Variants of a minibinder against neuroendocrine convertase 1

The target was the P/Homo B domain of mouse neuroendocrine convertase 1.

Target sequence: NVPEKKECVVKDNNFEPRALKANGEVIVEIPTRACEGQENAIKSLEHVQFEATIEYSRRGDLHVTLTSAVGTSTVLLAERERDTSPNGFKNWDFMSVHTWGENPVGTWTLKITDMSGRMQNEGRIVNWKLILHGTSSQ

Starting binder sequence: GPPPPTEEELIREFLRIFRRAQRRAEREGDLDLEDARAIADFIRRYFRRASKENQRLLKEGYQFVYQYYPDPERIGEFAEAAELVREFERQQ

Predicted starting complex, target first:
Amino acid sequence: NVPEKKECVVKDNNFEPRALKANGEVIVEIPTRACEGQENAIKSLEHVQFEATIEYSRRGDLHVTLTSAVGTSTVLLAERERDTSPNGFKNWDFMSVHTWGENPVGTWTLKITDMSGRMQNEGRIVNWKLILHGTSSQ
Amino acid sequence: GPPPPTEEELIREFLRIFRRAQRRAEREGDLDLEDARAIADFIRRYFRRASKENQRLLKEGYQFVYQYYPDPERIGEFAEAAELVREFERQQ
Repeated sequence: NVPEKKECVVKDNNFEPRALKANGEVIVEIPTRACEGQENAIKSLEHVQFEATIEYSRRGDLHVTLTSAVGTSTVLLAERERDTSPNGFKNWDFMSVHTWGENPVGTWTLKITDMSGRMQNEGRIVNWKLILHGTSSQ
Repeated sequence: GPPPPTEEELIREFLRIFRRAQRRAEREGDLDLEDARAIADFIRRYFRRASKENQRLLKEGYQFVYQYYPDPERIGEFAEAAELVREFERQQ
């Protein structure tokens, strides 16, 4: 019998957009109990999504890392020289499967950097959700 | 012939392909074209058979490819995967 797959959405209703600049770094800490006490509690991950709206002058210059509550890091977005778009990411779902089997309870860390050297680059992370996919049993 | 794989088996194989692609992209700083093709080919072959929940997961695999190859028409498997994802999004 296959355990029922569930989804827990973690968000911060009070999040204010954070500026992103050339040679800059933004760190967002995301504490979660992973919907503990609810029908959709997640105790064993299958995959996660980080859904975000990010504005940036040249989005290929961004590097984005998500670190799980137990310290597993995923590069959600590497720098991409070919991507010169000024259009950012709009409700874009970045996925990680590196956290398979982990208990998600604790503090996750999102890190966004631009180390391109293009000093005119600017933007902001506007909003985000961390979406935990998994099961209520281990 | 042998019985077709179950949806659970298909998604497990997809996640294996995706995990390898993501780990290699992290190490190399770019998505290997063969990994991009593997993801797109999987989507082309199995997207229509998948449940809506798993179609969303496959769409996320396509979005990963698009992050590295934003002109998907250059690679035939990307063009077909893009059409399937657009059709799915219109249904939402």

All structures and outcomes described here were computed by a structure prediction model, not measured, and real binding may differ.

1. Q22R, in helix 1 of the binder, gave a predicted loss against the starting design, which served as the reference. The glutamine had rested against target T74 and H98 and hydrogen-bonded to the backbone of target M95. Arginine kept only a packing contact with M95, and the binder adopted a different pose, suggesting that the longer, charged side chain fitted the site poorly.

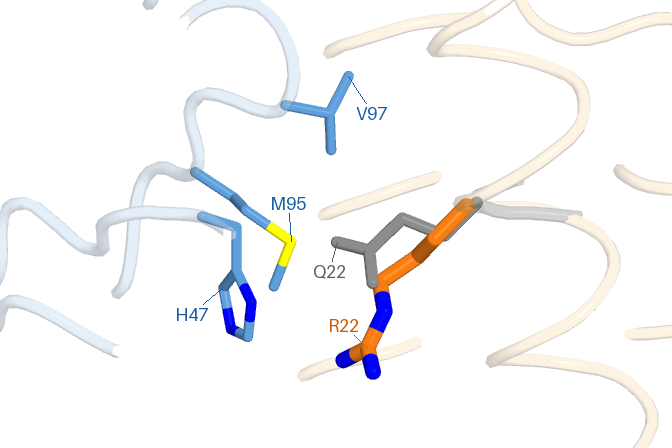
Q22R with the old binder overlaid on the new pose, showing the old side chain in gray, the new one in orange and target H47, M95 and V97 in blue. Here and below, any dashes link polar atoms that lie close in one sampled model; the description keeps to bonds found in a majority of the models.

2. L57T, in helix 3, left the prediction about level and was not kept. Leucine had packed against target H47 and M95, which the shorter threonine only grazed. New contacts may have compensated: binder E8 and R12 reached target V2, and binder K59 formed a salt bridge with target D93.

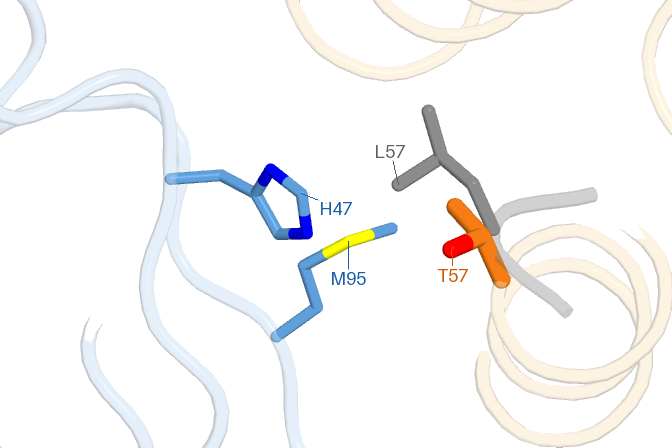
L57T beside target H47 and M95.

3. The mutant combining D30T, in a loop, with E53R, in helix 3, showed no clear predicted change, so the reference stood. Threonine gave up the aspartate's salt bridge to target R82, while arginine brought a previously unengaged position against target K5. Binder Q67 also lost its hydrogen bond to target W92. The added and lost contacts may have offset one another.

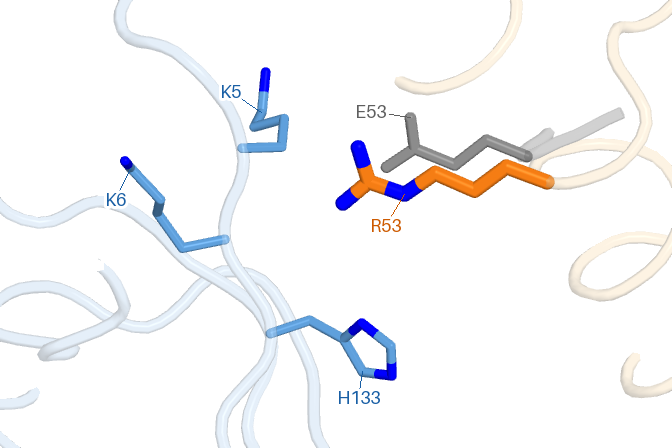
E53R with target K5, K6 and H133.

4. Q63K, in helix 3, caused a large predicted loss. The glutamine had lain against target W92, and with lysine the binder could no longer be placed with confidence. A positive charge may be unwelcome beside this aromatic ring, although there were no reliable new contacts to support that reading.

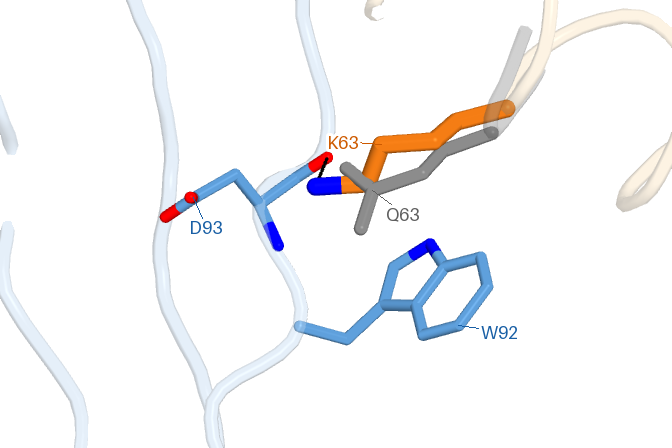
Q63K near target W92 and D93.

5. L15E, in helix 1, led to a large predicted loss. Leucine had made a hydrophobic contact with target W100, whereas the mutant had no dependable binding pose. A carboxylate is costly to remove from water, which probably made glutamate a poor partner for this surface.

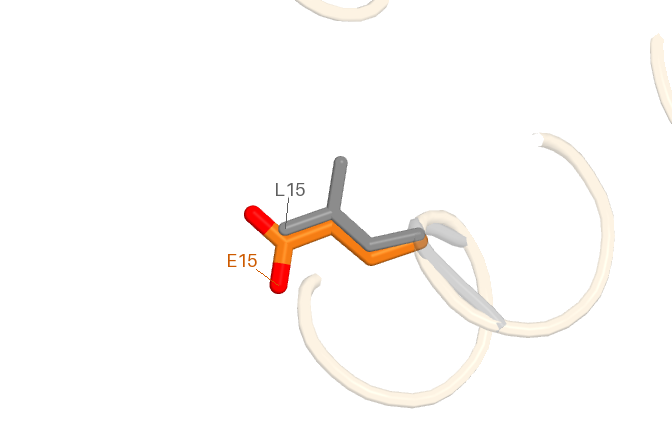
L15E with the old binder overlaid on the new pose and no target residue near enough to draw.

6. With Q67A, in helix 3, the predicted loss was large. The glutamine had packed against target L77, W92 and F94 and hydrogen-bonded to W92 and the target L76 backbone, while its own backbone bonded to target R80. Alanine left the binder's placement uncertain, presumably because a methyl group could neither fill the site nor supply the side-chain hydrogen bonds.

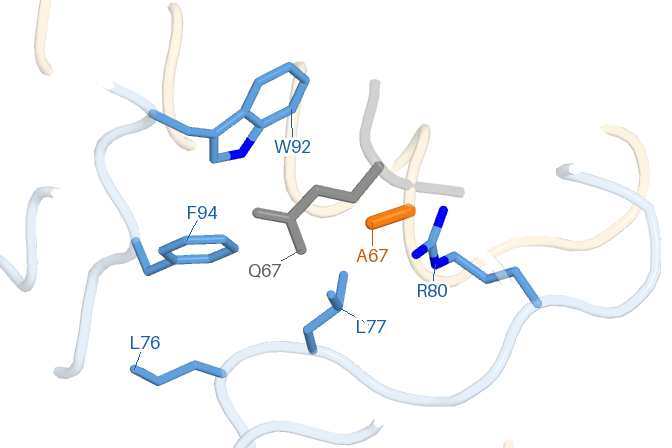
Q67A among target L76, L77, R80, W92 and F94.

7. Pairing R23N, in helix 1, with the loop swap G29F made little predicted difference, and neither was retained. Asparagine replaced the arginine's packing against target H98 with a hydrogen bond to the same residue. Glycine had only brushed target E79, and phenylalanine merely skimmed target A78 and E79, so its ring apparently found little surface to cover.

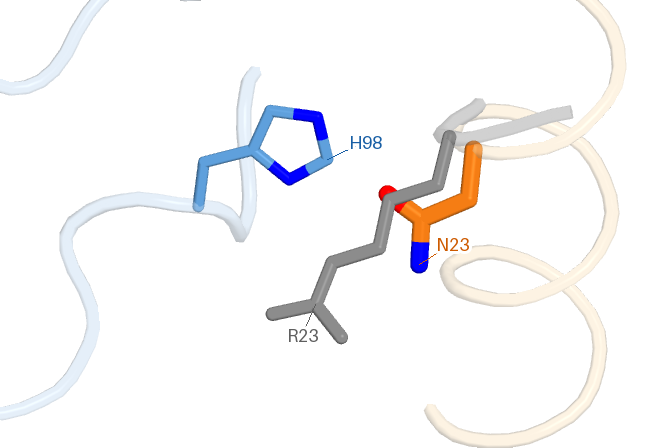
R23N next to target H98.

8. K59N, in helix 3, produced a large predicted loss. The lysine had made only marginal contact with target D93, yet the asparagine mutant could not be positioned reliably. A positive charge near that aspartate may have been useful, but so faint a contact did not explain the size of the effect.

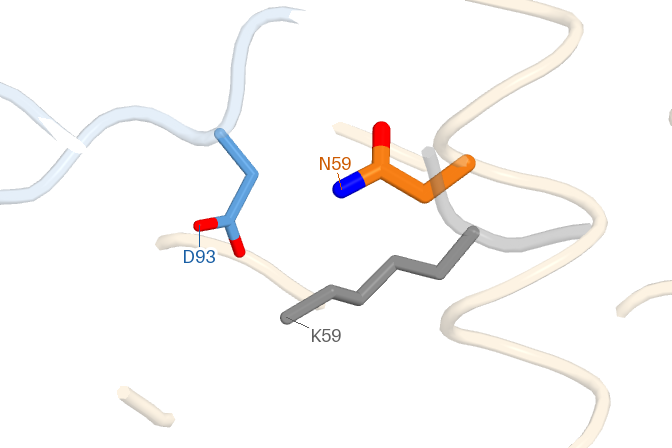
K59N alongside target D93.

9. I11R, in helix 1, produced a large predicted gain, and this mutant became the reference. Isoleucine had made no consistent contact with the target. Arginine reached target E46, lying against it and forming a salt bridge, and binder L15 also came into contact with E46. The long, positive side chain plausibly helped by engaging an acidic residue that isoleucine had left unused.

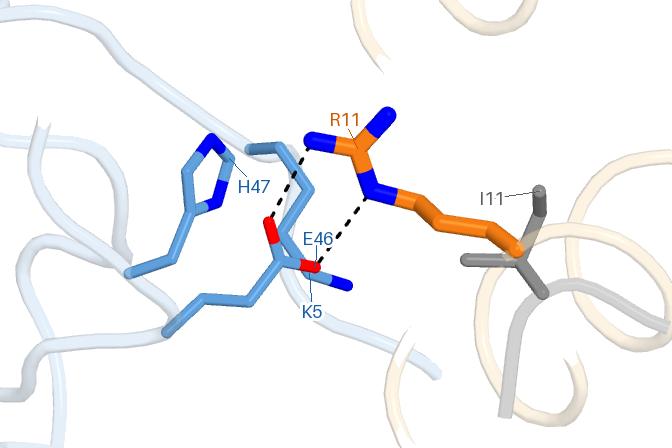
I11R with target K5, E46 and H47.

10. R11A, in helix 1, together with E60A, in helix 3, gave a large predicted gain, and both swaps entered the reference. Binder A11 lost the salt bridge to target E46. At binder position 60, alanine kept the packing against target M95, gave up a hydrogen bond to target Q49 and removed a negative charge from beside target D93. Binder Q63 gained a hydrogen bond to the D93 backbone. Less crowding or repulsion there may have helped, but neither swap was tested alone.

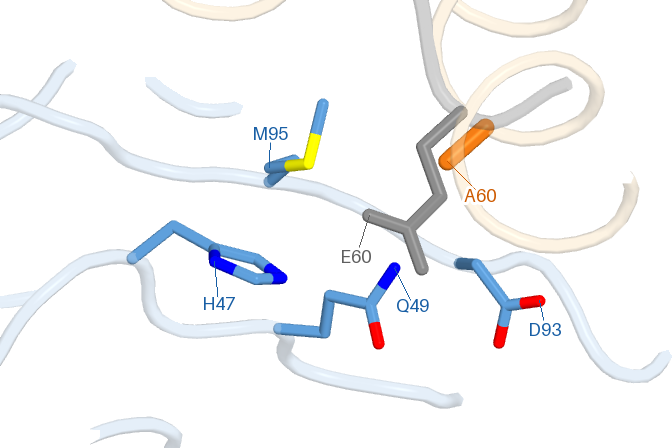
E60A among target H47, Q49, D93 and M95.

11. Y68L, in helix 3, resulted in a large predicted loss. Tyrosine had leaned on target R80, whereas leucine found no lasting partner. The pose shifted, and binder E26 lost its hold on target V75, as did binder E8 its salt bridge to target K5. The branched aliphatic side chain seemed unable to replace tyrosine against the arginine.

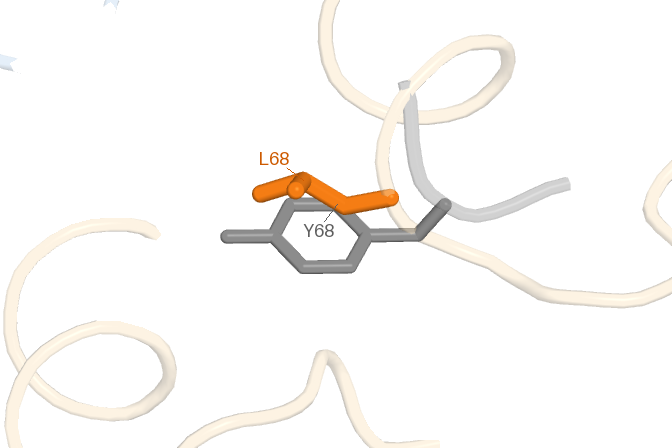
Y68L with the old binder overlaid on the new pose and no target residue close enough to show.

12. Combining R19I, in helix 1, with Y68F, in helix 3, brought a large predicted loss. Isoleucine preserved the contact with target V97, but phenylalanine scarcely reached target R80, and binder E26 and E8 lost the same contacts as in the preceding mutant. That resemblance hinted at a role for the tyrosine hydroxyl, although R19I could also have contributed.

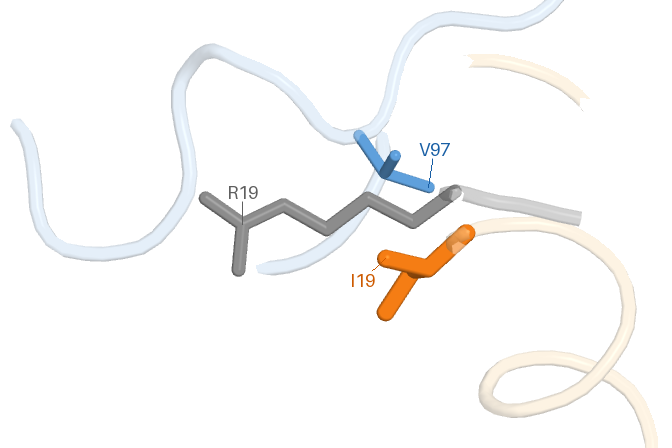
R19I beside target V97.

13. R23H, in helix 1, was predicted to be about neutral and was not adopted. Histidine packed against target H98 as arginine had. Elsewhere, binder Y66 gained a hydrogen bond to target R59 and binder P70 met target D83, without evident benefit. Taken with the earlier asparagine mutant, this suggested that position 23 tolerated several polar side chains.

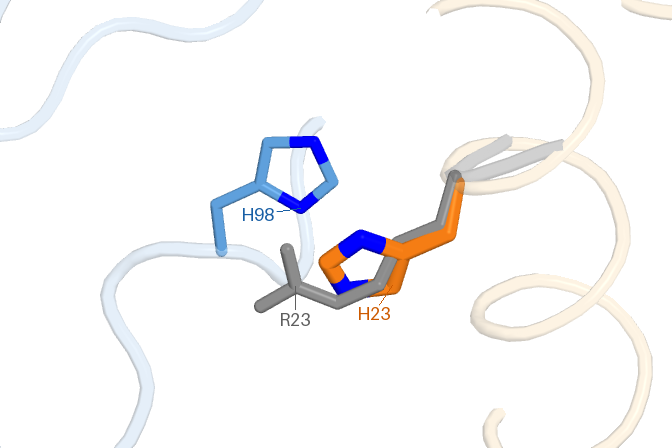
R23H next to target H98.

14. The mutant carrying F18L, in helix 1, and Q67W, in helix 3, suffered a large predicted loss. Leucine retained the contact with target M95 but not with V97. Tryptophan spread over target R59, L77, R80, D83 and F89, yet lacked the glutamine's hydrogen bonds to target L76 and W92. The added bulk apparently did not make up for the lost contacts, though either swap could have been responsible.

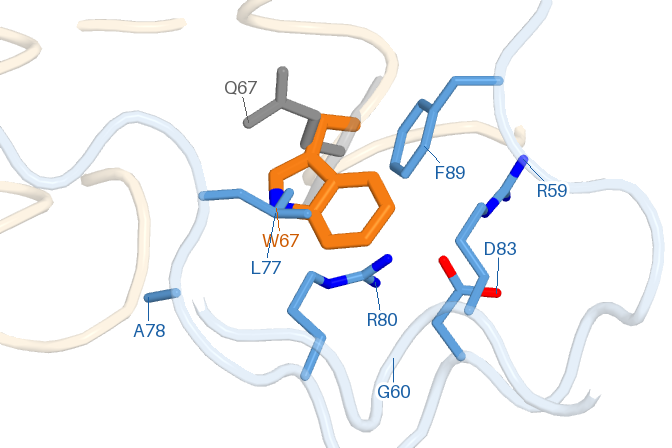
Q67W with target R59, G60, L77, A78, R80, D83 and F89.

15. The loop swap I75Y yielded a slight predicted gain and was carried into the reference. Neither isoleucine nor tyrosine touched the target consistently, so the contacts offered no explanation.

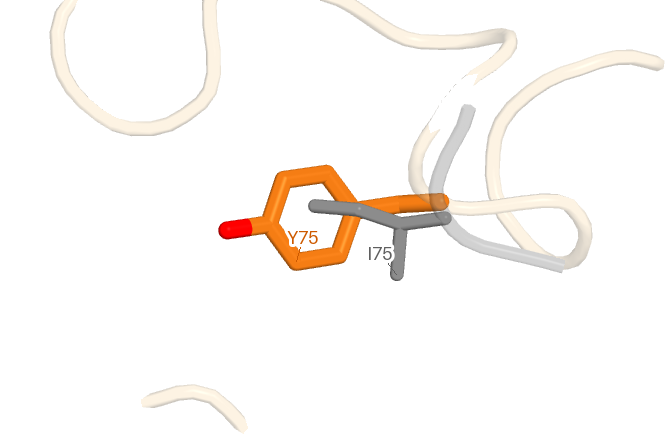
I75Y, with no target residue near enough to draw.

16. E53Q and Q63M, both in helix 3, together gave a predicted loss. Binder position 53 only grazed target K5 before and after the swap. Methionine at position 63 packed against target W92 and D93 but lacked the glutamine's hydrogen bond to the D93 backbone. That missing bond was a plausible cause, although the swaps were not separated.

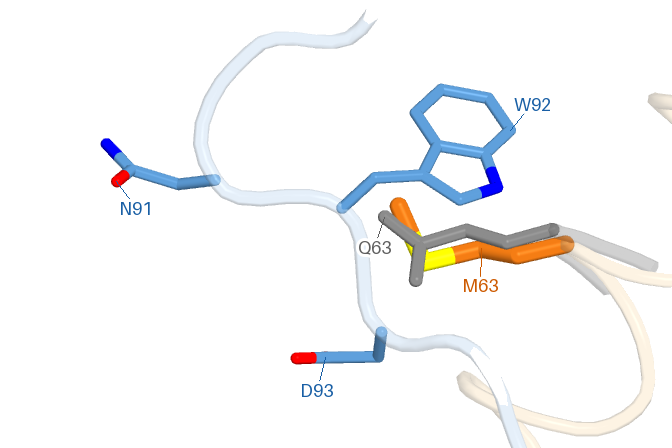
Q63M near target N91, W92 and D93.

17. Q22R, now made in helix 1 of the updated reference, incurred a large predicted loss. Glutamine had hydrogen-bonded to the target backbone at M95 and V97. Arginine bonded to the backbone at target V75 and M95 and lay against target T74 and H98. Meanwhile, binder Q67 and Y68 lost their packing against target W92 and R80, respectively, suggesting that accommodating arginine disturbed helix 3.

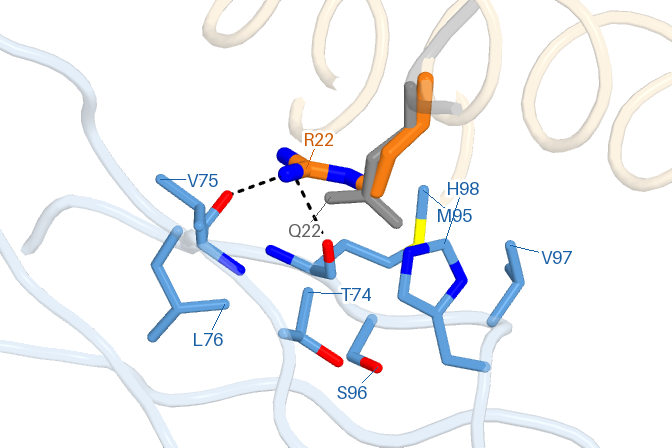
Q22R among target T74, V75, L76, M95, S96, V97 and H98.

18. I39V, in helix 2, with A60D, in helix 3, left the prediction essentially unchanged, and neither was kept. Position 39 had no stable target contact with either side chain. Aspartate stayed against target M95 and restored a hydrogen bond to target Q49, but also returned a negative charge beside target D93. These effects may have cancelled, which cautioned against attributing the gain of mutant 10 to charge removal alone.

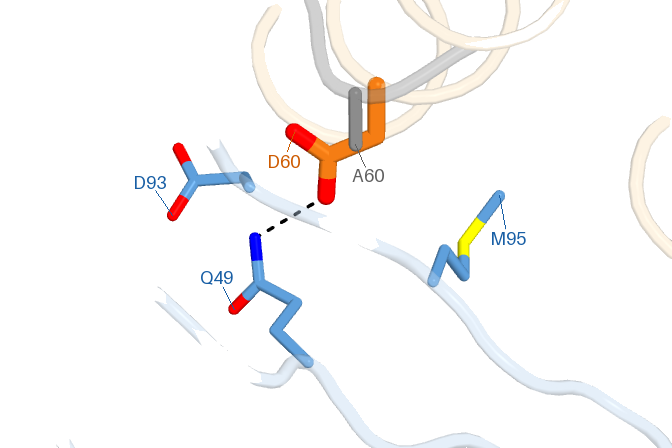
A60D beside target Q49, D93 and M95.

The best design overall was mutant 15, which differed from the start by I11A, E60A and I75Y. It showed a large predicted gain over the starting design, and its interface was modelled with confidence.

Final binder sequence: GPPPPTEEELAREFLRIFRRAQRRAEREGDLDLEDARAIADFIRRYFRRASKENQRLLKAGYQFVYQYYPDPERYGEFAEAAELVREFERQQ

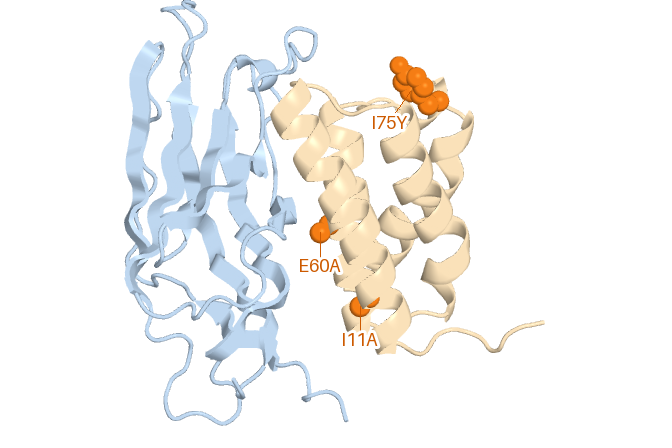
The whole final complex, with the target in pale blue, the binder in pale orange and the side chains that differ from the start as orange spheres.

The predictions favored a binder that met this target with helices 1 and 3, combining hydrophobic packing with hydrogen bonds to the target backbone. Glutamine was preferred at binder positions 22, 63 and 67: Q22 bonded to target M95 and V97, Q63 to target D93, and Q67 to target L76 and the W92 side chain. The predictions also favored leucine at binder position 15, which ended up against target H47, lysine at 59 opposite target D93, and tyrosine at 68 against target R80. Binder F18 covered target M95 and V97, and binder E26 bonded to target V75 and H98, though neither was varied alone.

Alanines at binder positions 11 and 60 were favored as a pair, with aspartate also tolerated at 60, while positions 23 and 57 accepted the alternatives tried. The predictions argued against a negative charge at binder position 15, arginine at 22, asparagine at 59, loss of the tyrosine at 68, and replacement of the glutamines at 63 and 67, even by side chains offering more hydrophobic surface.